# Tuning a minibinder against dephospho-CoA kinase

The target was a dephospho-CoA kinase from Actinomycetota, the enzyme that completes coenzyme A synthesis. Its binding site spanned helices, loops and short stretches of strand, mixing hydrophobic and charged surfaces.

Target sequence: MRGPVTIAVTGPFASGKSTLVHLLGELPGSETASADEIVHHLLKNDPRTISRIVEHFGENVLGPDGIDRKALGREVFGDAEALRDLEEILHPLVRTETDRRIEASGAETFVVEIPLLFETGRGEDFDYTVAVTVPEERRRTWAEERGVDEAALRAIEARQFTGEEKARRADVVVQNDADLDKLKEQAERLRRMISQERGSHGDHR

Starting binder, 71 residues: SEADLDLTEAERRTLRMTREERIAARRARGDGPGTPEARRGAELQDIFQDPDDSPELFRAYVAYLERLQRQ

A model of the two together, with the target as the first chain:
């Protein structure tokens, strides 16, 4: 059975990576997912995830709709070992759920938004990797519009590879330095280039 | 105008590779050190870093990150 061609999209906070994923998802034969949505889904709905987290952190982290993220934060913020334990529980489960969705998909192309693609060692999981770059001033403006000031943005970024490092690691860099129409054109061209090479190689099997 | 949206020749070469060749090229490009701190808490950012979802939780998470930086 032939699966979809898989594309991971990464980039720094407020780079427009979700916009690029949306634009790719609008193209025929595409399906999309995001790592953030997958984590949220697992914490809310997945009995195995919920059970492992409750077993480790106690019933105090359980809420009416699955894991209570505020309660979980209270258990792990300020406790580096607890943070490591939570990561070790979640990382393989997120990977498994992503794989399950890709395997179940009937799409020609499956696009996954993964902000921490390289940091979590997932760069080898996909047929193609794309990093979105953005001019720093624009990124700061977009972060400010979401209530994220420079100090908060710096703190978030200290826990990731830089945008430059993400770009250096990816197969393709999409520069989000113009308007939405330009980004749409870049999405369409990227998809066409990938489709042409897929037809030539058949290497996504 | 379309030239402005075109991939570099290196990127076009990468797209023409097989999957295995692309993975090997990614490894070569990522041979610089990923620091342990850069990876610590990575999955947690997916849980906690959305200011639109829970502003209070986001602020608590950022406060924690700021404490880590001051060490």
């Amino acid at each position: 059975m032939r699966g979809p061609v898989t594309i991971a999209v990464t980039g720094p906070f407020a780079s427009g990576k979700s916009t690029l994923v949306h634009l790719l998802g609008e193209l025929p034969g595409s399906e999309t997912a995001s790592a953030d949505e997958i984590v949220h889904h697992l914490l809310k709905n997945d009995p195995r995830t919920i059970s492992r987290i409750v077993e480790h952190f106690g019933e105090n982290v359980l809420g009416p709709d699955g894991i209570d993220r505020k309660a979980l934060g209270r258990e792990v913020f300020g406790d580096a070992e607890a943070l490591r334990d939570l990561e070790e529980i979640l990382h393989p489960l997120v990977r498994t759920e992503t794989d399950r969705r890709i395997e179940a998909s009937g799409a020609e192309t499956f696009v996954v938004e993964i902000p921490l693609l390289f940091e979590t060692g997932r760069g080898e999981d996909f047929d193609y990797t794309v990093a979105v770059t953005v001019p720093e001033e624009r990124r700061r403006t977009w972060a400010e519009e979401r209530g994220v000031d420079e100090a908060a943005l710096r703190a978030i970024e200290a826990r990731q590879f830089t945008g430059e490092e993400k770009a250096r690691r990816a197969d393709v860099v999409v520069q989000n330095d113009a308007d939405l129409d330009k980004l749409k054109e870049q999405a369409e061209r990227l998809r066409r280039m990938i489709s042409q090479e897929r037809g030539s190689h058949g290497d996504h099997r | 105008s379309e030239a402005d949206l075109d991939l570099t020749e290196a990127e076009r070469r990468t797209l023409r590779m097989t999957r295995e060749e692309r993975i090997a090229a990614r490894r070569a490009r990522g041979d610089g050190p990923g620091t342990p701190e850069a990876r610590r808490g990575a999955e947690l950012q997916d849980i906690f870093q959305d200011p639109d979802d829970s502003p209070e939780l986001f602020r608590a998470y950022v406060a924690y990150l700021e404490r880590l930086q001051r060490q």

Nothing here was measured in a laboratory; all structures and outcomes are computed predictions.

## Round 1: R40I

R40I, in the binder's third helix, ranked far higher than the start. The arginine had sat near the target's R84 and R159, both also positive, whereas isoleucine nestled against target L83, R84 and E87. Trading repulsion for nonpolar packing probably explained the gain, and this variant became the running best.

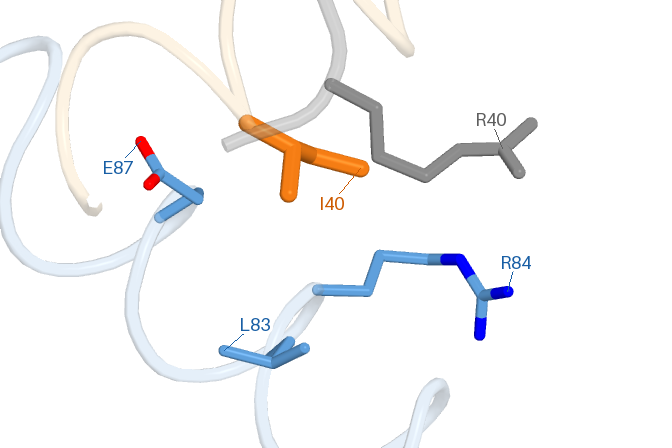
R40I, with the old side chain in gray, the new one in orange and target L83, R84 and E87 in blue. Here and below, any dashes link polar atoms that lie close in one sampled model; the description keeps to bonds found in a majority of the models.

## Round 2: D46Q

Further along that helix, D46Q ranked lower than the running best and was dropped. Glutamine kept the aspartate's contact with target V39 and its backbone hydrogen bond to target H40, but lost target A35 and D36. The shorter side chain may have fitted this surface better, despite the neighboring negative charge.

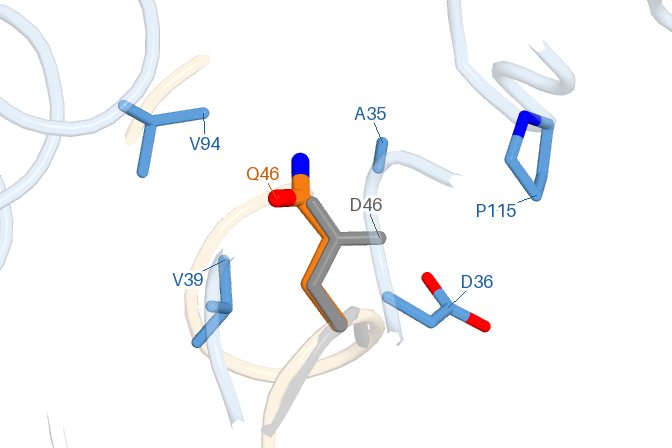
D46Q beside target A35, D36 and V39.

## Round 3: D31G

With D31G, in the loop after the second helix, the design ranked far lower. Aspartate had rested against target F118, while glycine only grazed target R169. Losing that support, and perhaps loosening the loop, could account for the decline.

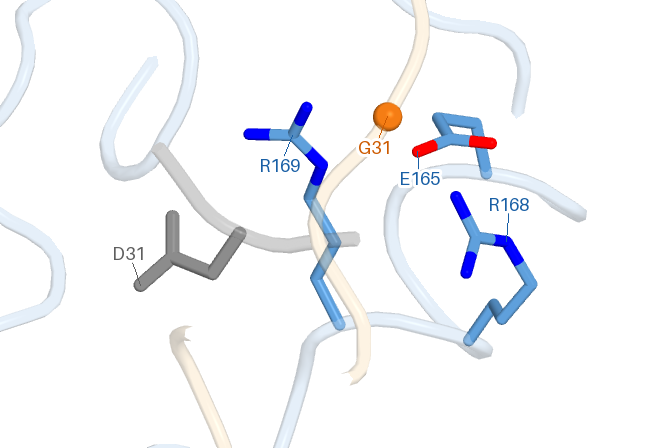
D31G near target E165, R168 and R169.

## Round 4: Y61R

The fourth-helix substitution Y61R ranked far below the running best. Tyrosine had lain against target F77, an aromatic pairing that a flexible, charged arginine would probably replace poorly. The variant could not be placed reliably on the target, so its contacts remained unknown.

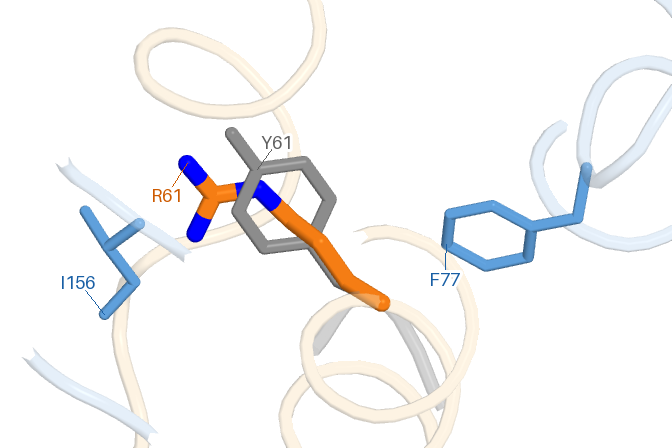
Y61R with target F77 and I156.

## Round 5: R26N

R26N, in the second helix, ranked far lower. Arginine had hydrogen-bonded to target T129 and to the target backbone at G123, F126 and D127, while forming a salt bridge with target D171. Asparagine instead bonded to the backbone of target R169, and the first helix also lost contacts. It apparently lacked the reach and charge to sustain the network.

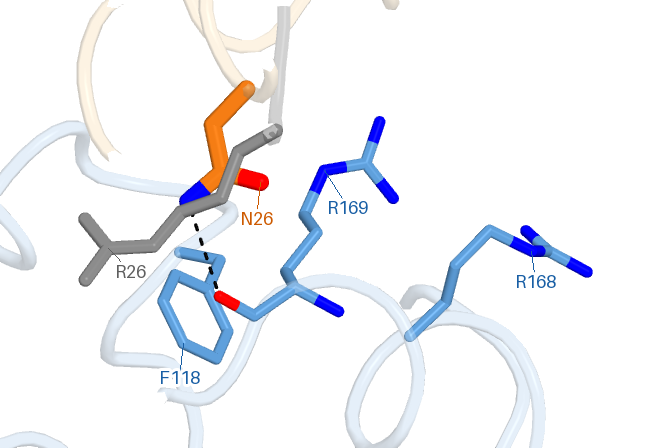
R26N near target F118, R168 and R169.

## Round 6: R29H

One helical turn away, R29H also ranked far lower. This arginine had donated hydrogen bonds to the target backbone at R168, R169 and A170 and paired with target D171. Histidine, shorter and mostly neutral, merely brushed target R168 and R169, suggesting that another polar anchor had been lost.

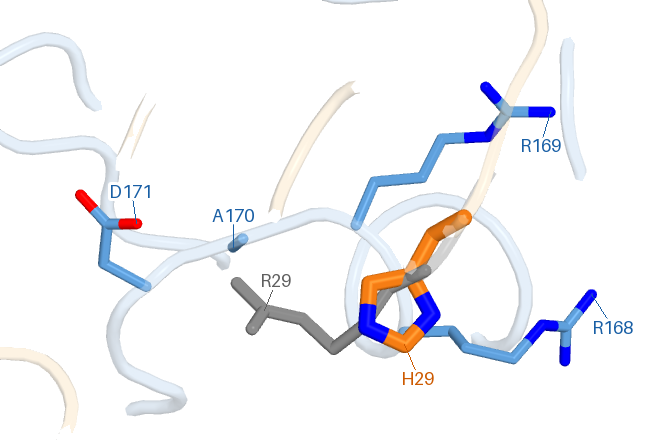
R29H alongside target R168, R169, A170 and D171.

## Round 7: G34Q

The loop substitution G34Q ranked far below the running best. Glycine had skimmed target E119, T120 and G121, whereas glutamine leaned on target F161. That new contact did not explain the result; possibly the loop needed a backbone shape that glycine adopts more easily.

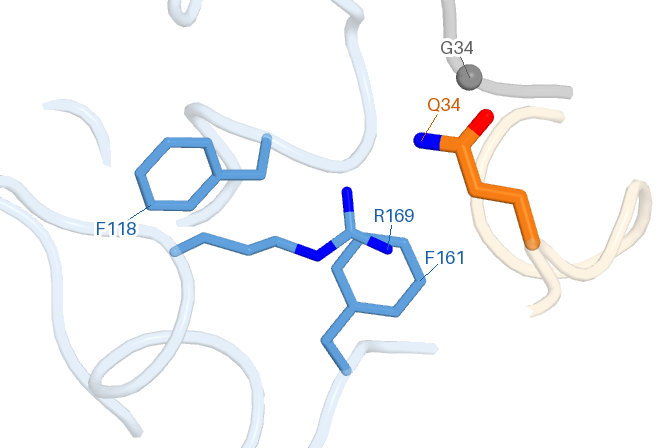
G34Q with target F118, F161 and R169.

## Round 8: D4E

Near the binder's N-terminus, D4E ranked about the same and was not kept. Aspartate had no lasting target partner, and the longer glutamate made only glancing contact with target R189. Preserving the charge at a peripheral position seemed to change little.

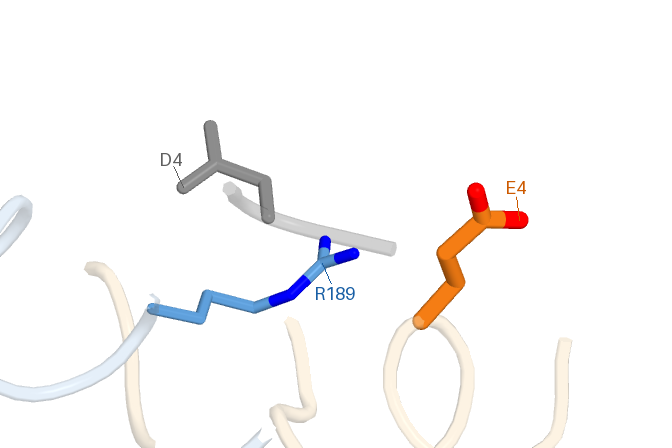
D4E near target R189.

## Round 9: R26T

R26T, in the second helix, ranked far lower, and no dependable arrangement of the complex emerged. A short, neutral threonine was unlikely to reproduce the arginine's bonds to the target backbone or its salt bridge with target D171. Together with R26N, this suggested that polarity alone was insufficient here.

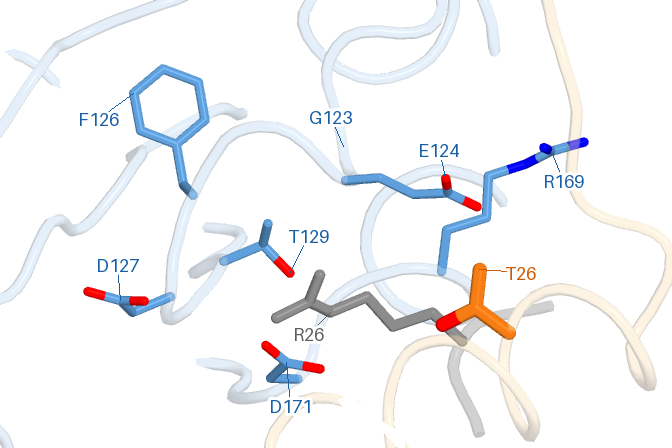
R26T with target G123, F126, D127, T129 and D171.

## Round 10: R16G

In the first helix, R16G left the ranking essentially unchanged and was not adopted. Arginine had lain against target E197, while glycine made only faint contact with target E197 and H201. This arginine's side chain appeared to contribute little.

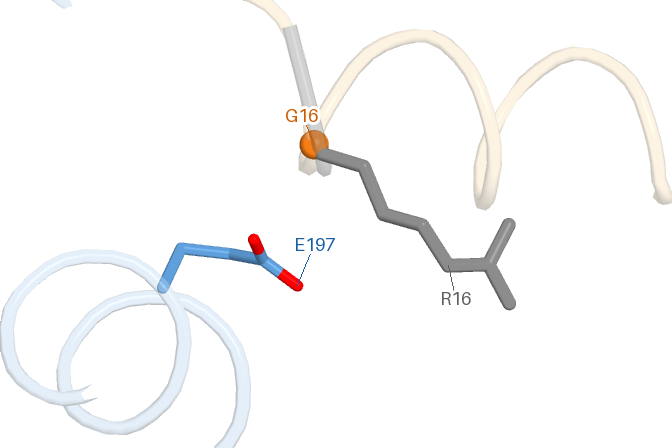
R16G beside target E197.

## Round 11: I40S

I40S ranked far lower than the running best, which still carried only R40I. Serine gave up the isoleucine's packing against target L83, R84 and E87, retaining just a light touch on E87. Since serine is also uncharged, avoiding repulsion seemed only part of the story: nonpolar bulk probably mattered too.

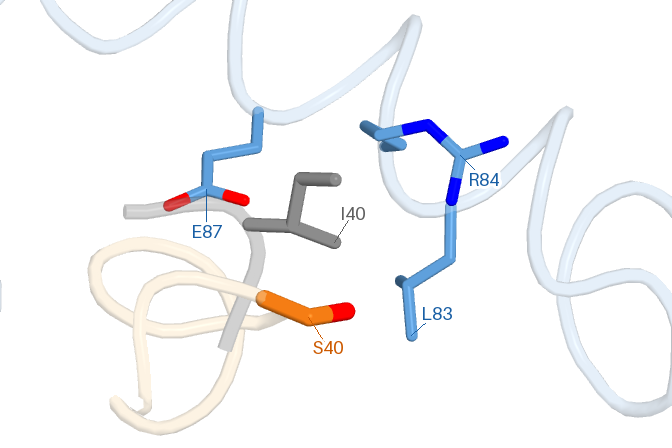
I40S with target L83, R84 and E87.

## Round 12: G41I

At the adjacent position, G41I ranked higher. Glycine had scarcely reached target L116 and R159, but isoleucine settled against both. It plausibly filled spare room between the leucine and the arginine's hydrocarbon stem, and replacing glycine may also have steadied the helix. The running best became R40I+G41I.

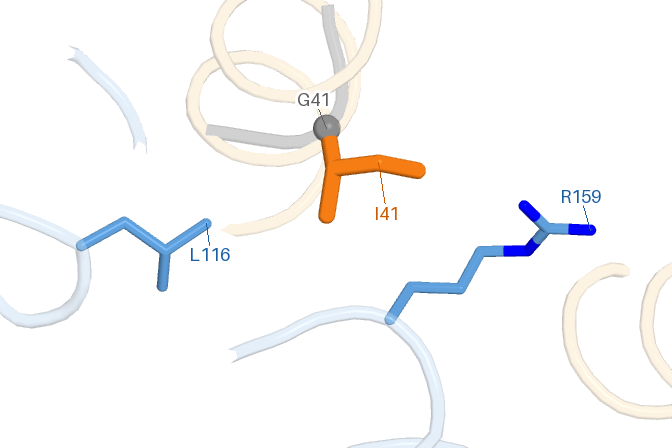
G41I beside target L116 and R159.

## Round 13: E20I

With E20I, in the second helix, the design ranked far lower. Neither side chain held a steady target contact, so direct interactions offered no explanation. The neighboring binder residue R19 lost hydrogen bonds to the backbone of target E124 and D125, hinting at an indirect disturbance.

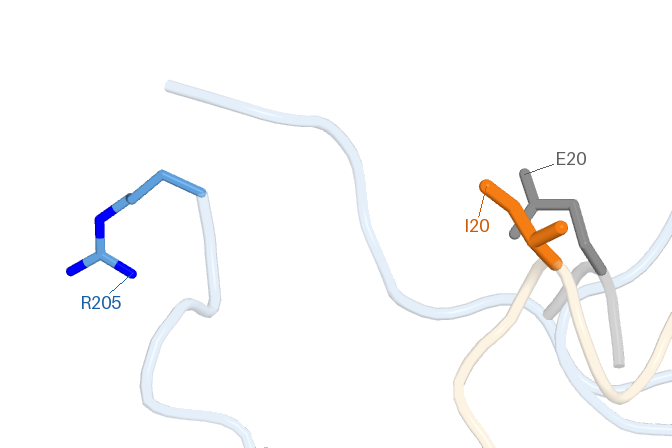
E20I shown with target R205.

## Round 14: E43L

E43L, in the third helix, ranked about level with the running best and was set aside. Glutamate had touched target E87; leucine kept that contact and added target V39, L86 and L90. The extra hydrophobic packing brought no clear predicted benefit, for reasons the contacts did not reveal.

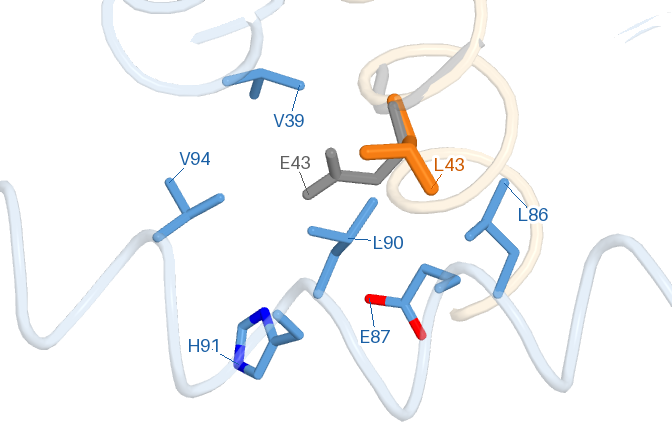
E43L among target V39, L86, E87 and L90.

## Round 15: R39A

On the same helix, R39A ranked about the same, leaving the running best in place. Arginine had formed a salt bridge with target E87 and contacted target H91 and T120, while alanine only rested against E87. The salt bridge may have been worth little, as is common when water competes for the charges.

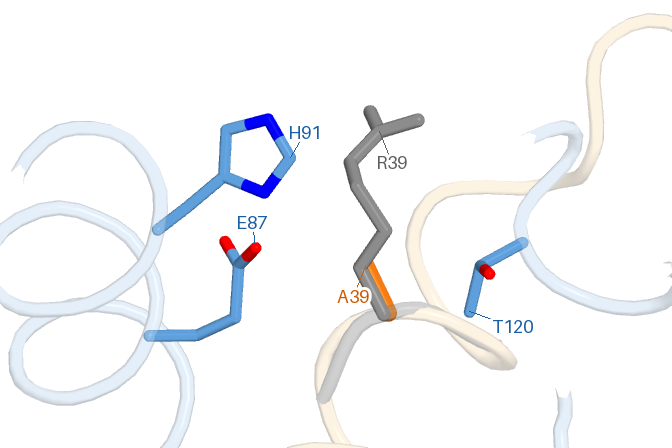
R39A near target E87, H91 and T120.

## The resulting design: R40I+G41I

The overall best design carried R40I+G41I. It ranked far higher than the start, and its interface was predicted with confidence.

Final sequence: SEADLDLTEAERRTLRMTREERIAARRARGDGPGTPEARIIAELQDIFQDPDDSPELFRAYVAYLERLQRQ

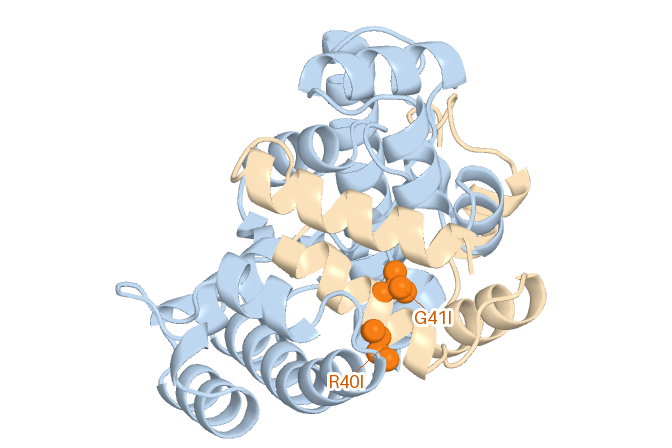
The final complex, with the target in pale blue, the binder in pale orange and the R40I+G41I side chains as orange spheres.

## What this target wants from a binder

The predictions favored nonpolar bulk at binder positions 40 and 41, with one isoleucine facing target L83, R84 and E87 and the other facing target L116 and R159. They also favored arginines at binder positions 26 and 29, long enough to bond to the target backbone and pair with target D171, and an aromatic Y61 against target F77. Binder E20, D31, G34 and D46 each outranked the single alternative tried, whereas positions 4, 16, 39 and 43 tolerated their substitutions without clear gain.

For predicted binding, the things to avoid were a positive charge or a small polar residue at position 40, shorter replacements for the anchoring arginines, and arginine at position 61. Added contacts alone did not guarantee a higher rank.